# Side-chain swaps in a minibinder for an oyster UTP6 domain

A helical surface that mixes leucines and aromatic rings with polar and charged groups poses a chemical problem: a binder must cover the nonpolar atoms without stranding polar ones away from water. The target here is the U3 small nucleolar RNA-associated protein 6 homolog C-terminal domain-containing protein from Ostreidae, and the binder is a 76-residue minibinder that meets it with two helices. All structures and outcomes described are model predictions, not experimental measurements.

Target sequence: RLQHLKPLSLGFYHLYIQLEKAQAKQKIKFLRTAYEDAVKEFGSSNPGIWIDYIRLESEHPDGNAESAAQIHFRALRRLEGEANEKFVTQHTLLQTGHIN

Starting binder sequence: SIEEEIERTLEEIFNILSTLTTEVVSGVNAVDAKEEKSEEDEESLRTLFRMANILKELIRIVLELIHIVEEIAAAQ

The two are predicted to dock like this:
Amino acid sequence: RLQHLKPLSLGFYHLYIQLEKAQAKQKIKFLRTAYEDAVKEFGSSNPGIWIDYIRLESEHPDGNAESAAQIHFRALRRLEGEANEKFVTQHTLLQTGHIN
Amino acid sequence: SIEEEIERTLEEIFNILSTLTTEVVSGVNAVDAKEEKSEEDEESLRTLFRMANILKELIRIVLELIHIVEEIAAAQ
């Protein structure tokens, strides 16, 4: 009687994992391309794009902390004036957990 | 029996969700295989991700239902 519930439950976990793997793999590759295109066009003026890109690499399971550091360095060199100051403030808040 | 009907219904739900999961995963993988992605491809991927999120929530609900059924059976 209810003896098939455990195999069914395992089956549902496998479906969930398949969805997570597909999203994680495609999401990071797709998102990296989109962010590179965005910073190419807006990287000197929009600190928010850089912050979001750093969050991608820092927080995503397939992300890379070294890449996040390189993105941070790139943002400091590209952003100008008030946008740079805003980026520094926002990045500091991100590092201390005040924005996520 | 009622117990057999519960198991049969859960198996049918599994088959339906398995089919939908396969289609979504296949769609995502097909877009991932492209070297150059159009705006239509990116829009399709966003749609597939919405579907994936919905499927994950449905799976979580079914697992909770299975857990409840197991608790009821154990109390007997």
């Amino acid at each position: 009687r209810l003896q098939h519930l455990k195999p069914l439950s395992l089956g549902f976990y496998h479906l969930y994992i398949q969805l997570e793997k597909a999203q994680a793999k495609q999401k990071i590759k797709f998102l990296r391309t989109a962010y590179e295109d965005a910073v190419k066009e807006f990287g000197s003026s929009n600190p928010g794009i850089w912050i979001d890109y750093i969050r991608l690499e820092s927080e995503h399971p397939d992300g890379n902390a070294e890449s996040a550091a390189q993105i941070h360095f790139r943002a400091l060199r590209r952003l100008e004036g008030e946008a740079n100051e805003k980026f520094v403030t926002q990045h500091t808040l991100l590092q201390t957990g005040h924005i996520n | 029996s009622i117990e057999e009907e519960i198991e049969r219904t859960l198996e049918e739900i599994f088959n339906i969700l398995s089919t939908l999961t396969t289609e979504v995963v296949s769609g995502v993988n097909a877009v991932d295989a492209k070297e150059e992605k159009s705006e239509e491809d990116e829009e399709s991927l966003r749609t597939l991700f919405r579907m994936a999120n919905i499927l994950k929530e449905l799976i979580r609900i079914v697992l909770e239902l299975i857990h409840i059924v197991e608790e009821i059976a154990a109390a007997q």

Each mutant carries one swap in the binder and is compared with the reference, the best design up to that point.

## L10→M

The L10→M mutant's predicted grip on the target is tighter than the starting design's. On the binder's first helix, L10 only grazes target L5, L8 and F12, whereas methionine settles against L5, perhaps because its flexible chain reaches further. Binder E7 also gains contacts with target H4 and L5. The swap is carried forward.

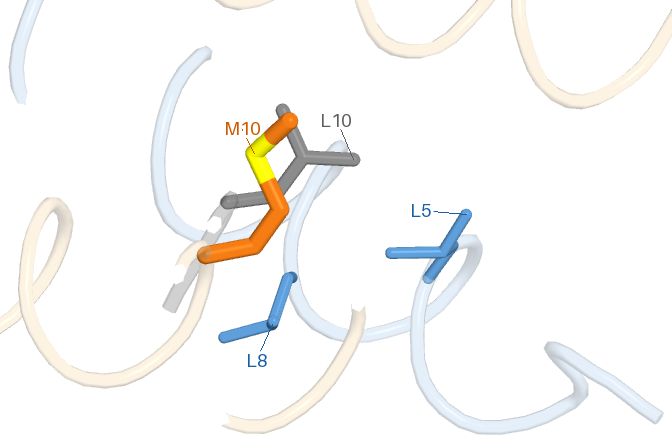
L10→M beside target L5 and L8, with the old side chain gray, the new one orange and target residues blue. Only one of the repeated predictions is pictured each time, with dashes for its possible hydrogen bonds; the text follows the consensus of the predictions, so the two can differ.

## I59→V

For I59→V, computed affinity is higher than the reference's. This second-helix position rests against target F12, L15 and Y16 with either side chain. Elsewhere, binder T21 gains target Q18 and binder F49 gains target A22 and A24, while binder L17, V24 and V28 lose contacts. The smaller valine may let the binder seat differently. This mutant becomes the reference.

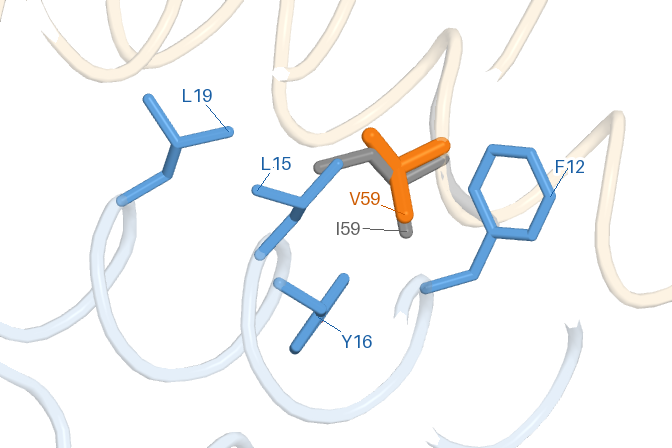
I59→V with target F12, L15, Y16 and L19, the old binder superimposed on the new pose.

## A52→M

Set against the reference, the A52→M mutant is predicted to bind far more weakly. Methionine presses on target L19 and Q23, which the second-helix alanine hardly reaches. Hydrogen bonds to Q23 appear nearby, but binder F49, V59 and H67 lose target A22, L15 and E41, respectively. The added bulk plausibly shifts the whole helix, and alanine stays.

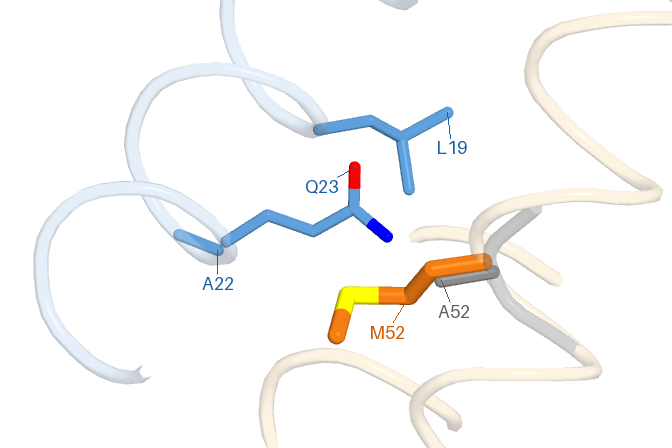
A52→M with target L19, A22 and Q23, the old binder superimposed on the new pose.

## L55→F

The L55→F swap is modelled as affinity-preserving. Leucine and phenylalanine both lie against target L19 from the second helix, and the ring finds no additional partner. Either nonpolar side chain seems adequate to cover that leucine, and the reference keeps L55.

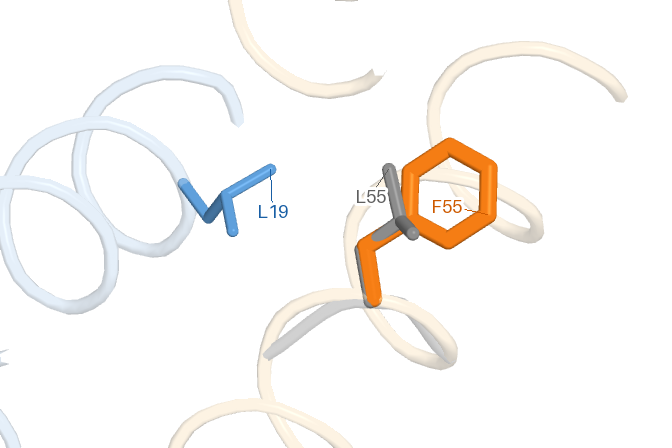
L55→F beside target L19.

## E7→M

With E7→M, the modelled grip is looser than before. The first-helix glutamate hydrogen-bonds to the backbone of target L2, Q3 and H4 and to the H4 side chain. Methionine still touches target H4 and L5 but gives up L2 and these bonds, which may account for the cost in this reference. The swap is dropped.

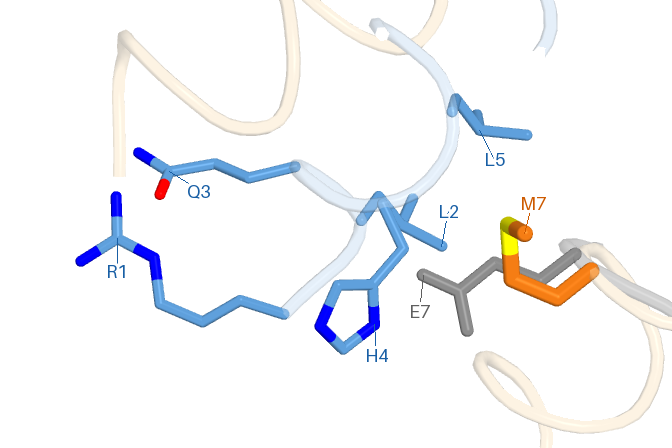
E7→M with target R1, L2, Q3, H4 and L5.

## T21→Y

Predicted affinity for T21→Y is far lower than the reference's. On the first helix, threonine nestles among target L15, Q18 and L19. The mutant cannot be placed reliably on the target, so its contacts are unknown, although a tyrosine ring may simply be too large for this space. Threonine remains.

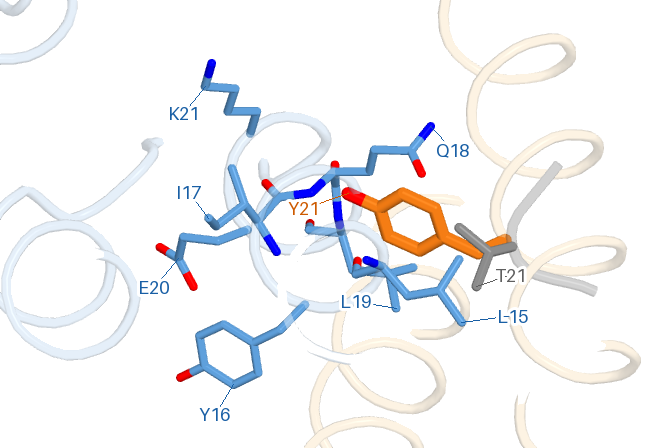
T21→Y overlaid on the earlier design's pose, near target L15, Q18 and L19.

## L63→M

Compared with the reference, L63→M is expected to bind much more weakly. The second-helix leucine fits against target S9, F12 and Y13. Methionine keeps the aromatic partners but loses S9, and binder V69 parts from target L5. Nonpolar character alone appears insufficient here, and leucine is retained.

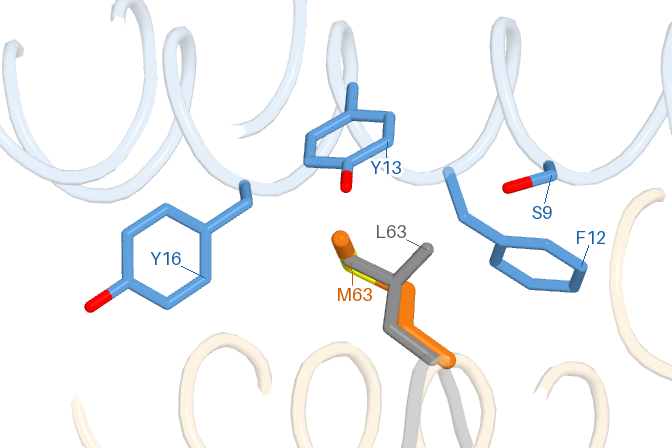
L63→M with target S9, F12, Y13 and Y16.

## T21→M

The T21→M swap is predicted to be strongly affinity-lowering. Methionine meets target L15, Q18 and L19 just as threonine does, and binder L17 and K56 even gain contacts, so the contacts do not explain the loss. Taken with tyrosine, the result suggests a position suited to a small side chain. The reference is unchanged.

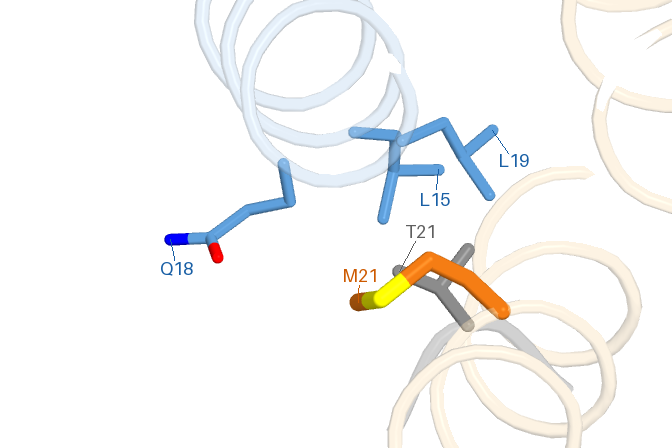
T21→M among target L15, Q18 and L19.

## L63→Q

The L63→Q mutant's computed grip is far looser than the reference's. No dependable bound arrangement emerges to compare with leucine's packing on target S9, F12 and Y13. A polar amide would probably pay to shed water beside those rings with little in return. The swap is set aside.

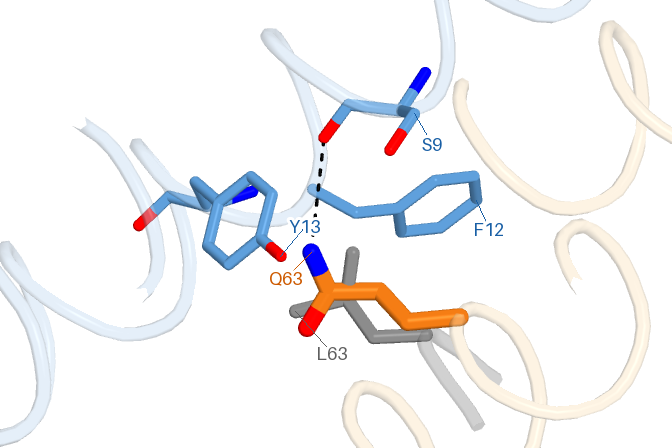
L63→Q with target S9, F12 and Y13.

## L63→V

For L63→V, expected affinity falls far below the reference's, and the mutant's placement is uncertain. Valine is nonpolar and branched but shorter than leucine, and may fail to span target S9, F12 and Y13. Together with methionine and glutamine, it points to a need for leucine's particular shape, so L63 stays.

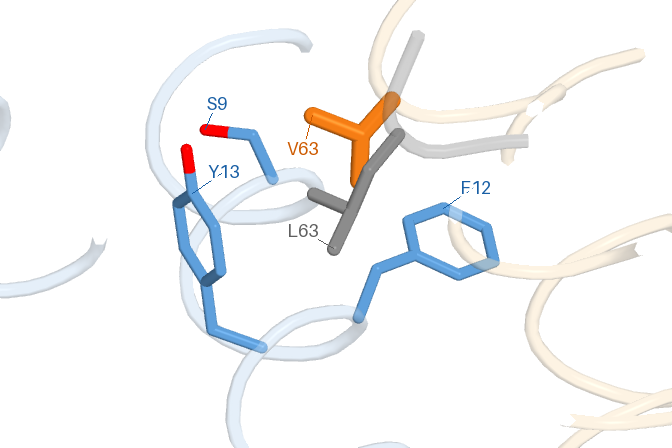
L63→V with target S9, F12 and Y13.

## K56→M

Next to the reference, K56→M is predicted to bind more weakly. The second-helix lysine lays its chain along target Y16, L19 and E20 and forms a salt bridge with E20. Methionine preserves the packing and adds target Q23, but carries no charge; binder F49, V59 and V69 also lose contacts. The missing salt bridge is a likely cause, and lysine is kept.

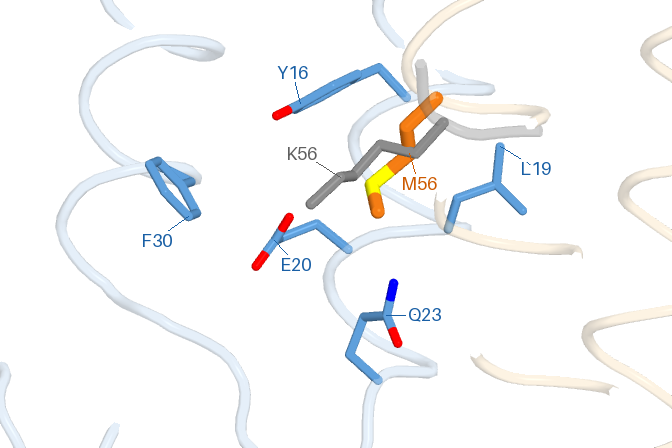
K56→M with target Y16, L19, E20 and Q23.

## I66→N

The I66→N swap is computed to be affinity-enhancing. Isoleucine, late in the second helix, leans on target L5, S9 and F12. Asparagine still touches L5 and F12 while hydrogen-bonding to S9 and the L5 backbone, and binder H67 also bonds to target S9. Satisfying these polar groups apparently outweighs the backbone bonds lost by binder E7 and the packing lost by binder I13. This mutant becomes the reference.

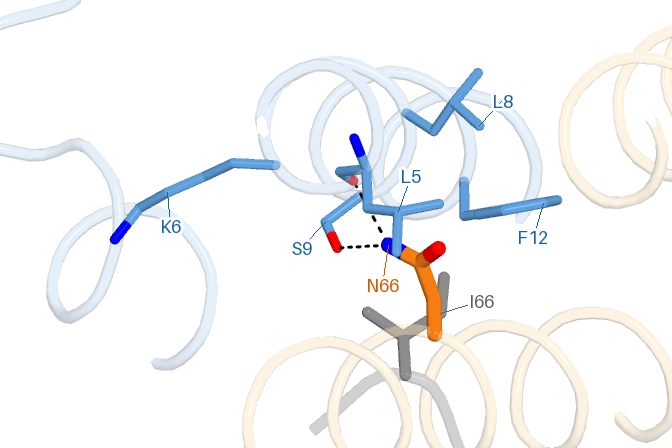
I66→N with target L5, K6, L8, S9 and F12.

## F14→P

With F14→P, the predicted grip is much looser than before. The phenylalanine ring spreads across target L8, G11, F12 and L15, whereas proline reaches only L8 and F12. Binder E11, S18 and N66 lose interactions too. Proline lacks a backbone amide hydrogen, so it may distort the first helix as well as uncover nonpolar surface. F14 remains.

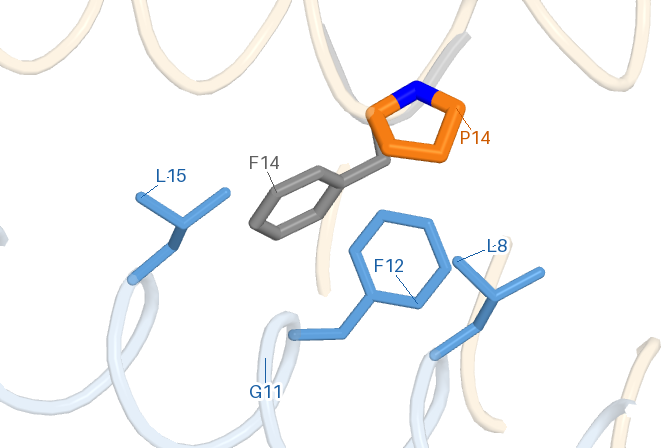
F14→P with target L8, G11, F12 and L15.

## R60→W

Modelled affinity for R60→W is higher than the reference's. From the second helix, arginine touches only target Y16. Tryptophan keeps that contact and extends to target Y13, T33 and A34. Its broad, flat ring probably covers a patch that the slender arginine leaves open. The swap is carried forward.

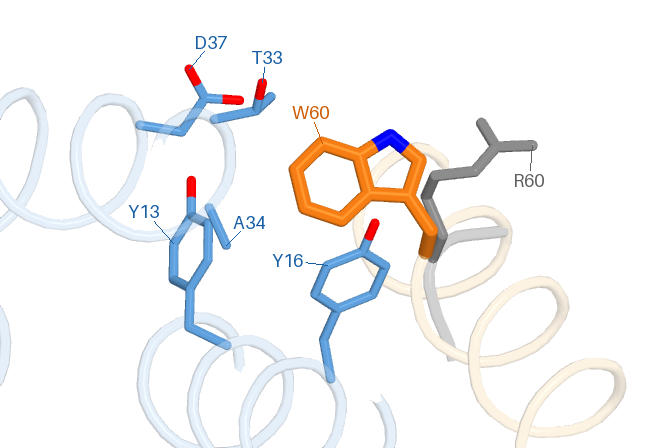
R60→W with target Y13, Y16, T33, A34 and D37.

## F49→M

Relative to the reference, F49→M is expected to bind far more weakly. Early in the second helix, phenylalanine covers target A22, Q23 and A24, where a helix gives way to a loop. Methionine loses A22, and distant binder E7 loses its hydrogen bond to target H4. A rigid ring may anchor this end better than a flexible chain, and F49 is kept.

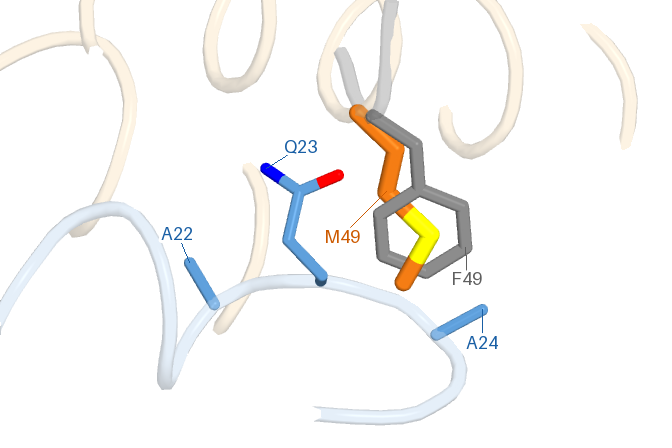
F49→M with target A22, Q23 and A24.

## E11→T

The E11→T swap is predicted to be affinity-preserving. The first-helix glutamate lies against target L8, which the shorter threonine only brushes. Neither that packing nor the negative charge seems to contribute much, and the reference retains E11.

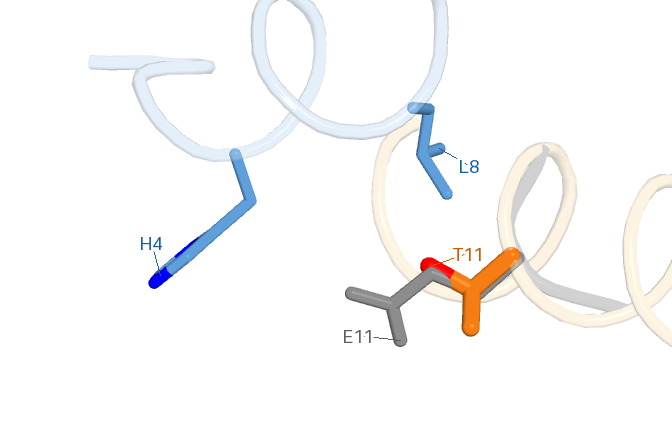
E11→T with target H4 and L8.

## L55→R

The L55→R mutant's modelled grip is far looser than the reference's, and no trustworthy pose is found. Arginine would bring a charge to the spot where leucine covers target L19. Since phenylalanine is tolerated, polarity is a likelier problem than bulk alone. The swap is discarded.

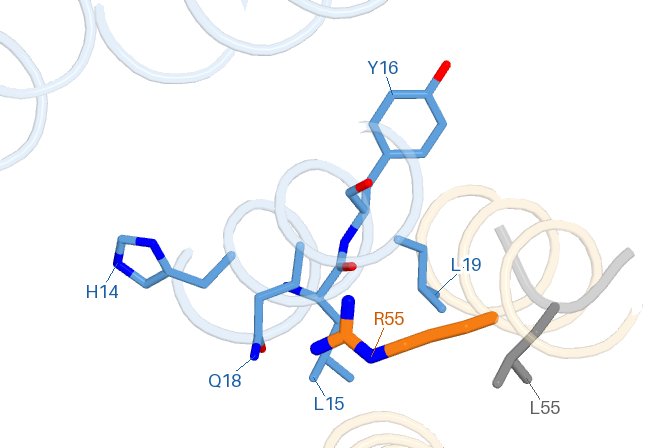
L55→R overlaid on the earlier design's pose, near target L15, Y16, Q18 and L19.

## N66→I

For N66→I, which restores the starting residue, predicted affinity is lower than the reference's. Isoleucine contacts target L5 and F12 but cannot make asparagine's hydrogen bonds to S9 and the L5 backbone. The first helix gains some contacts, while binder W60, E70 and A73 lose others. The reversal supports a preference for hydrogen bonding here, and N66 stays.

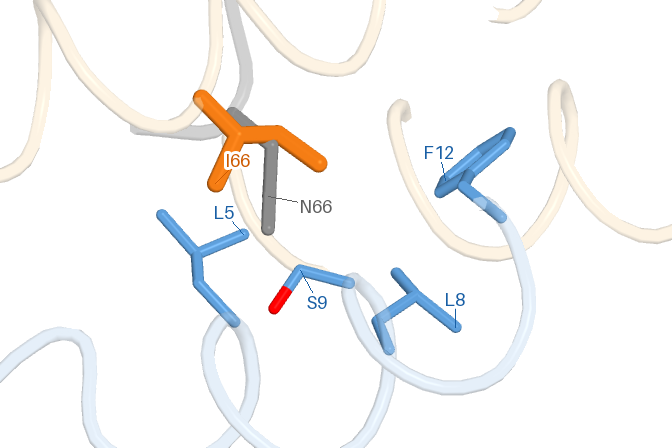
N66→I with target L5, L8, S9 and F12.

## E7→F

The E7→F mutant and the reference are predicted to bind about equally. Glutamate now hydrogen-bonds to target H4 and touches H4 and L5; phenylalanine merely skims target H4 and L8, and binder M10 and N66 lose hold of target L5. The contacts do not explain why this is tolerated when methionine is not, although E7 has by now lost its bonds to the target backbone and may matter less. The reference stands.

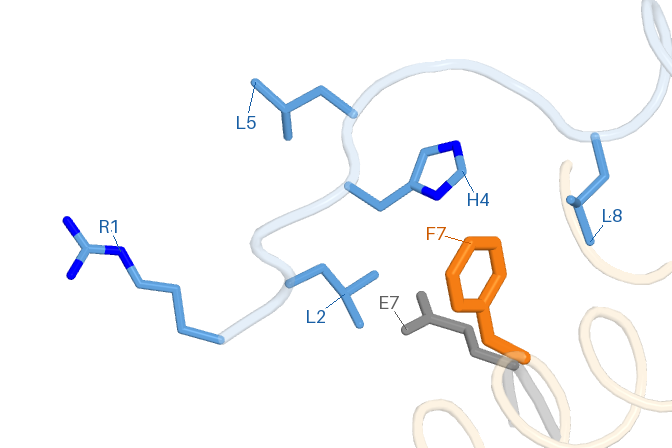
E7→F with target R1, L2, H4, L5 and L8.

## L10→M + I59→V + R60→W + I66→N

The best design overall combines these four swaps, and its predicted binding is far better than the starting design's, with a confidently modelled interface.

Final binder sequence: SIEEEIERTMEEIFNILSTLTTEVVSGVNAVDAKEEKSEEDEESLRTLFRMANILKELVWIVLELNHIVEEIAAAQ

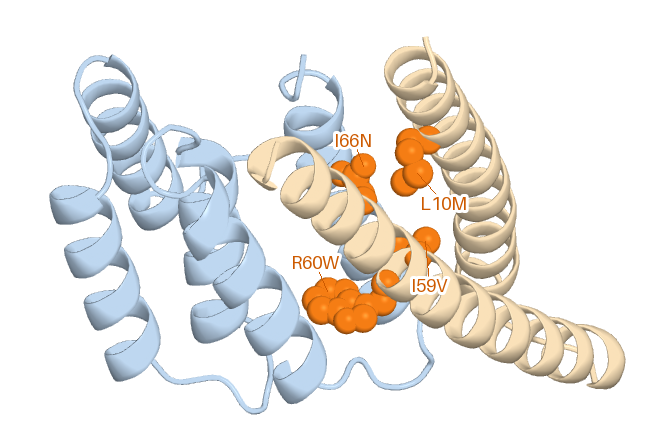
The final complex, with the target pale blue, the binder pale orange and side chains that differ from the start as orange spheres.

## What the target asks of a binder

The predictions favor a closely fitted nonpolar core over target L8, F12, L15, Y16 and L19. On the binder, this means an aromatic ring at 14, a small residue such as threonine at 21, leucine or phenylalanine at 55, valine at 59 and leucine at 63. Around that core, they favor binder M10 against target L5, binder F49 over target A22 to A24, and binder W60 reaching target Y13, T33 and A34.

Polar side chains are favored where they have a specific partner: binder K56 with target E20, and binder N66 with target S9 and the L5 backbone. Binder position 11 appears permissive, while the evidence at 7 is mixed. The predictions disfavor added bulk at binder positions 21 and 52, proline at 14, arginine at 55, and methionine in place of F49, K56 or L63, even where most of the original contacts survive.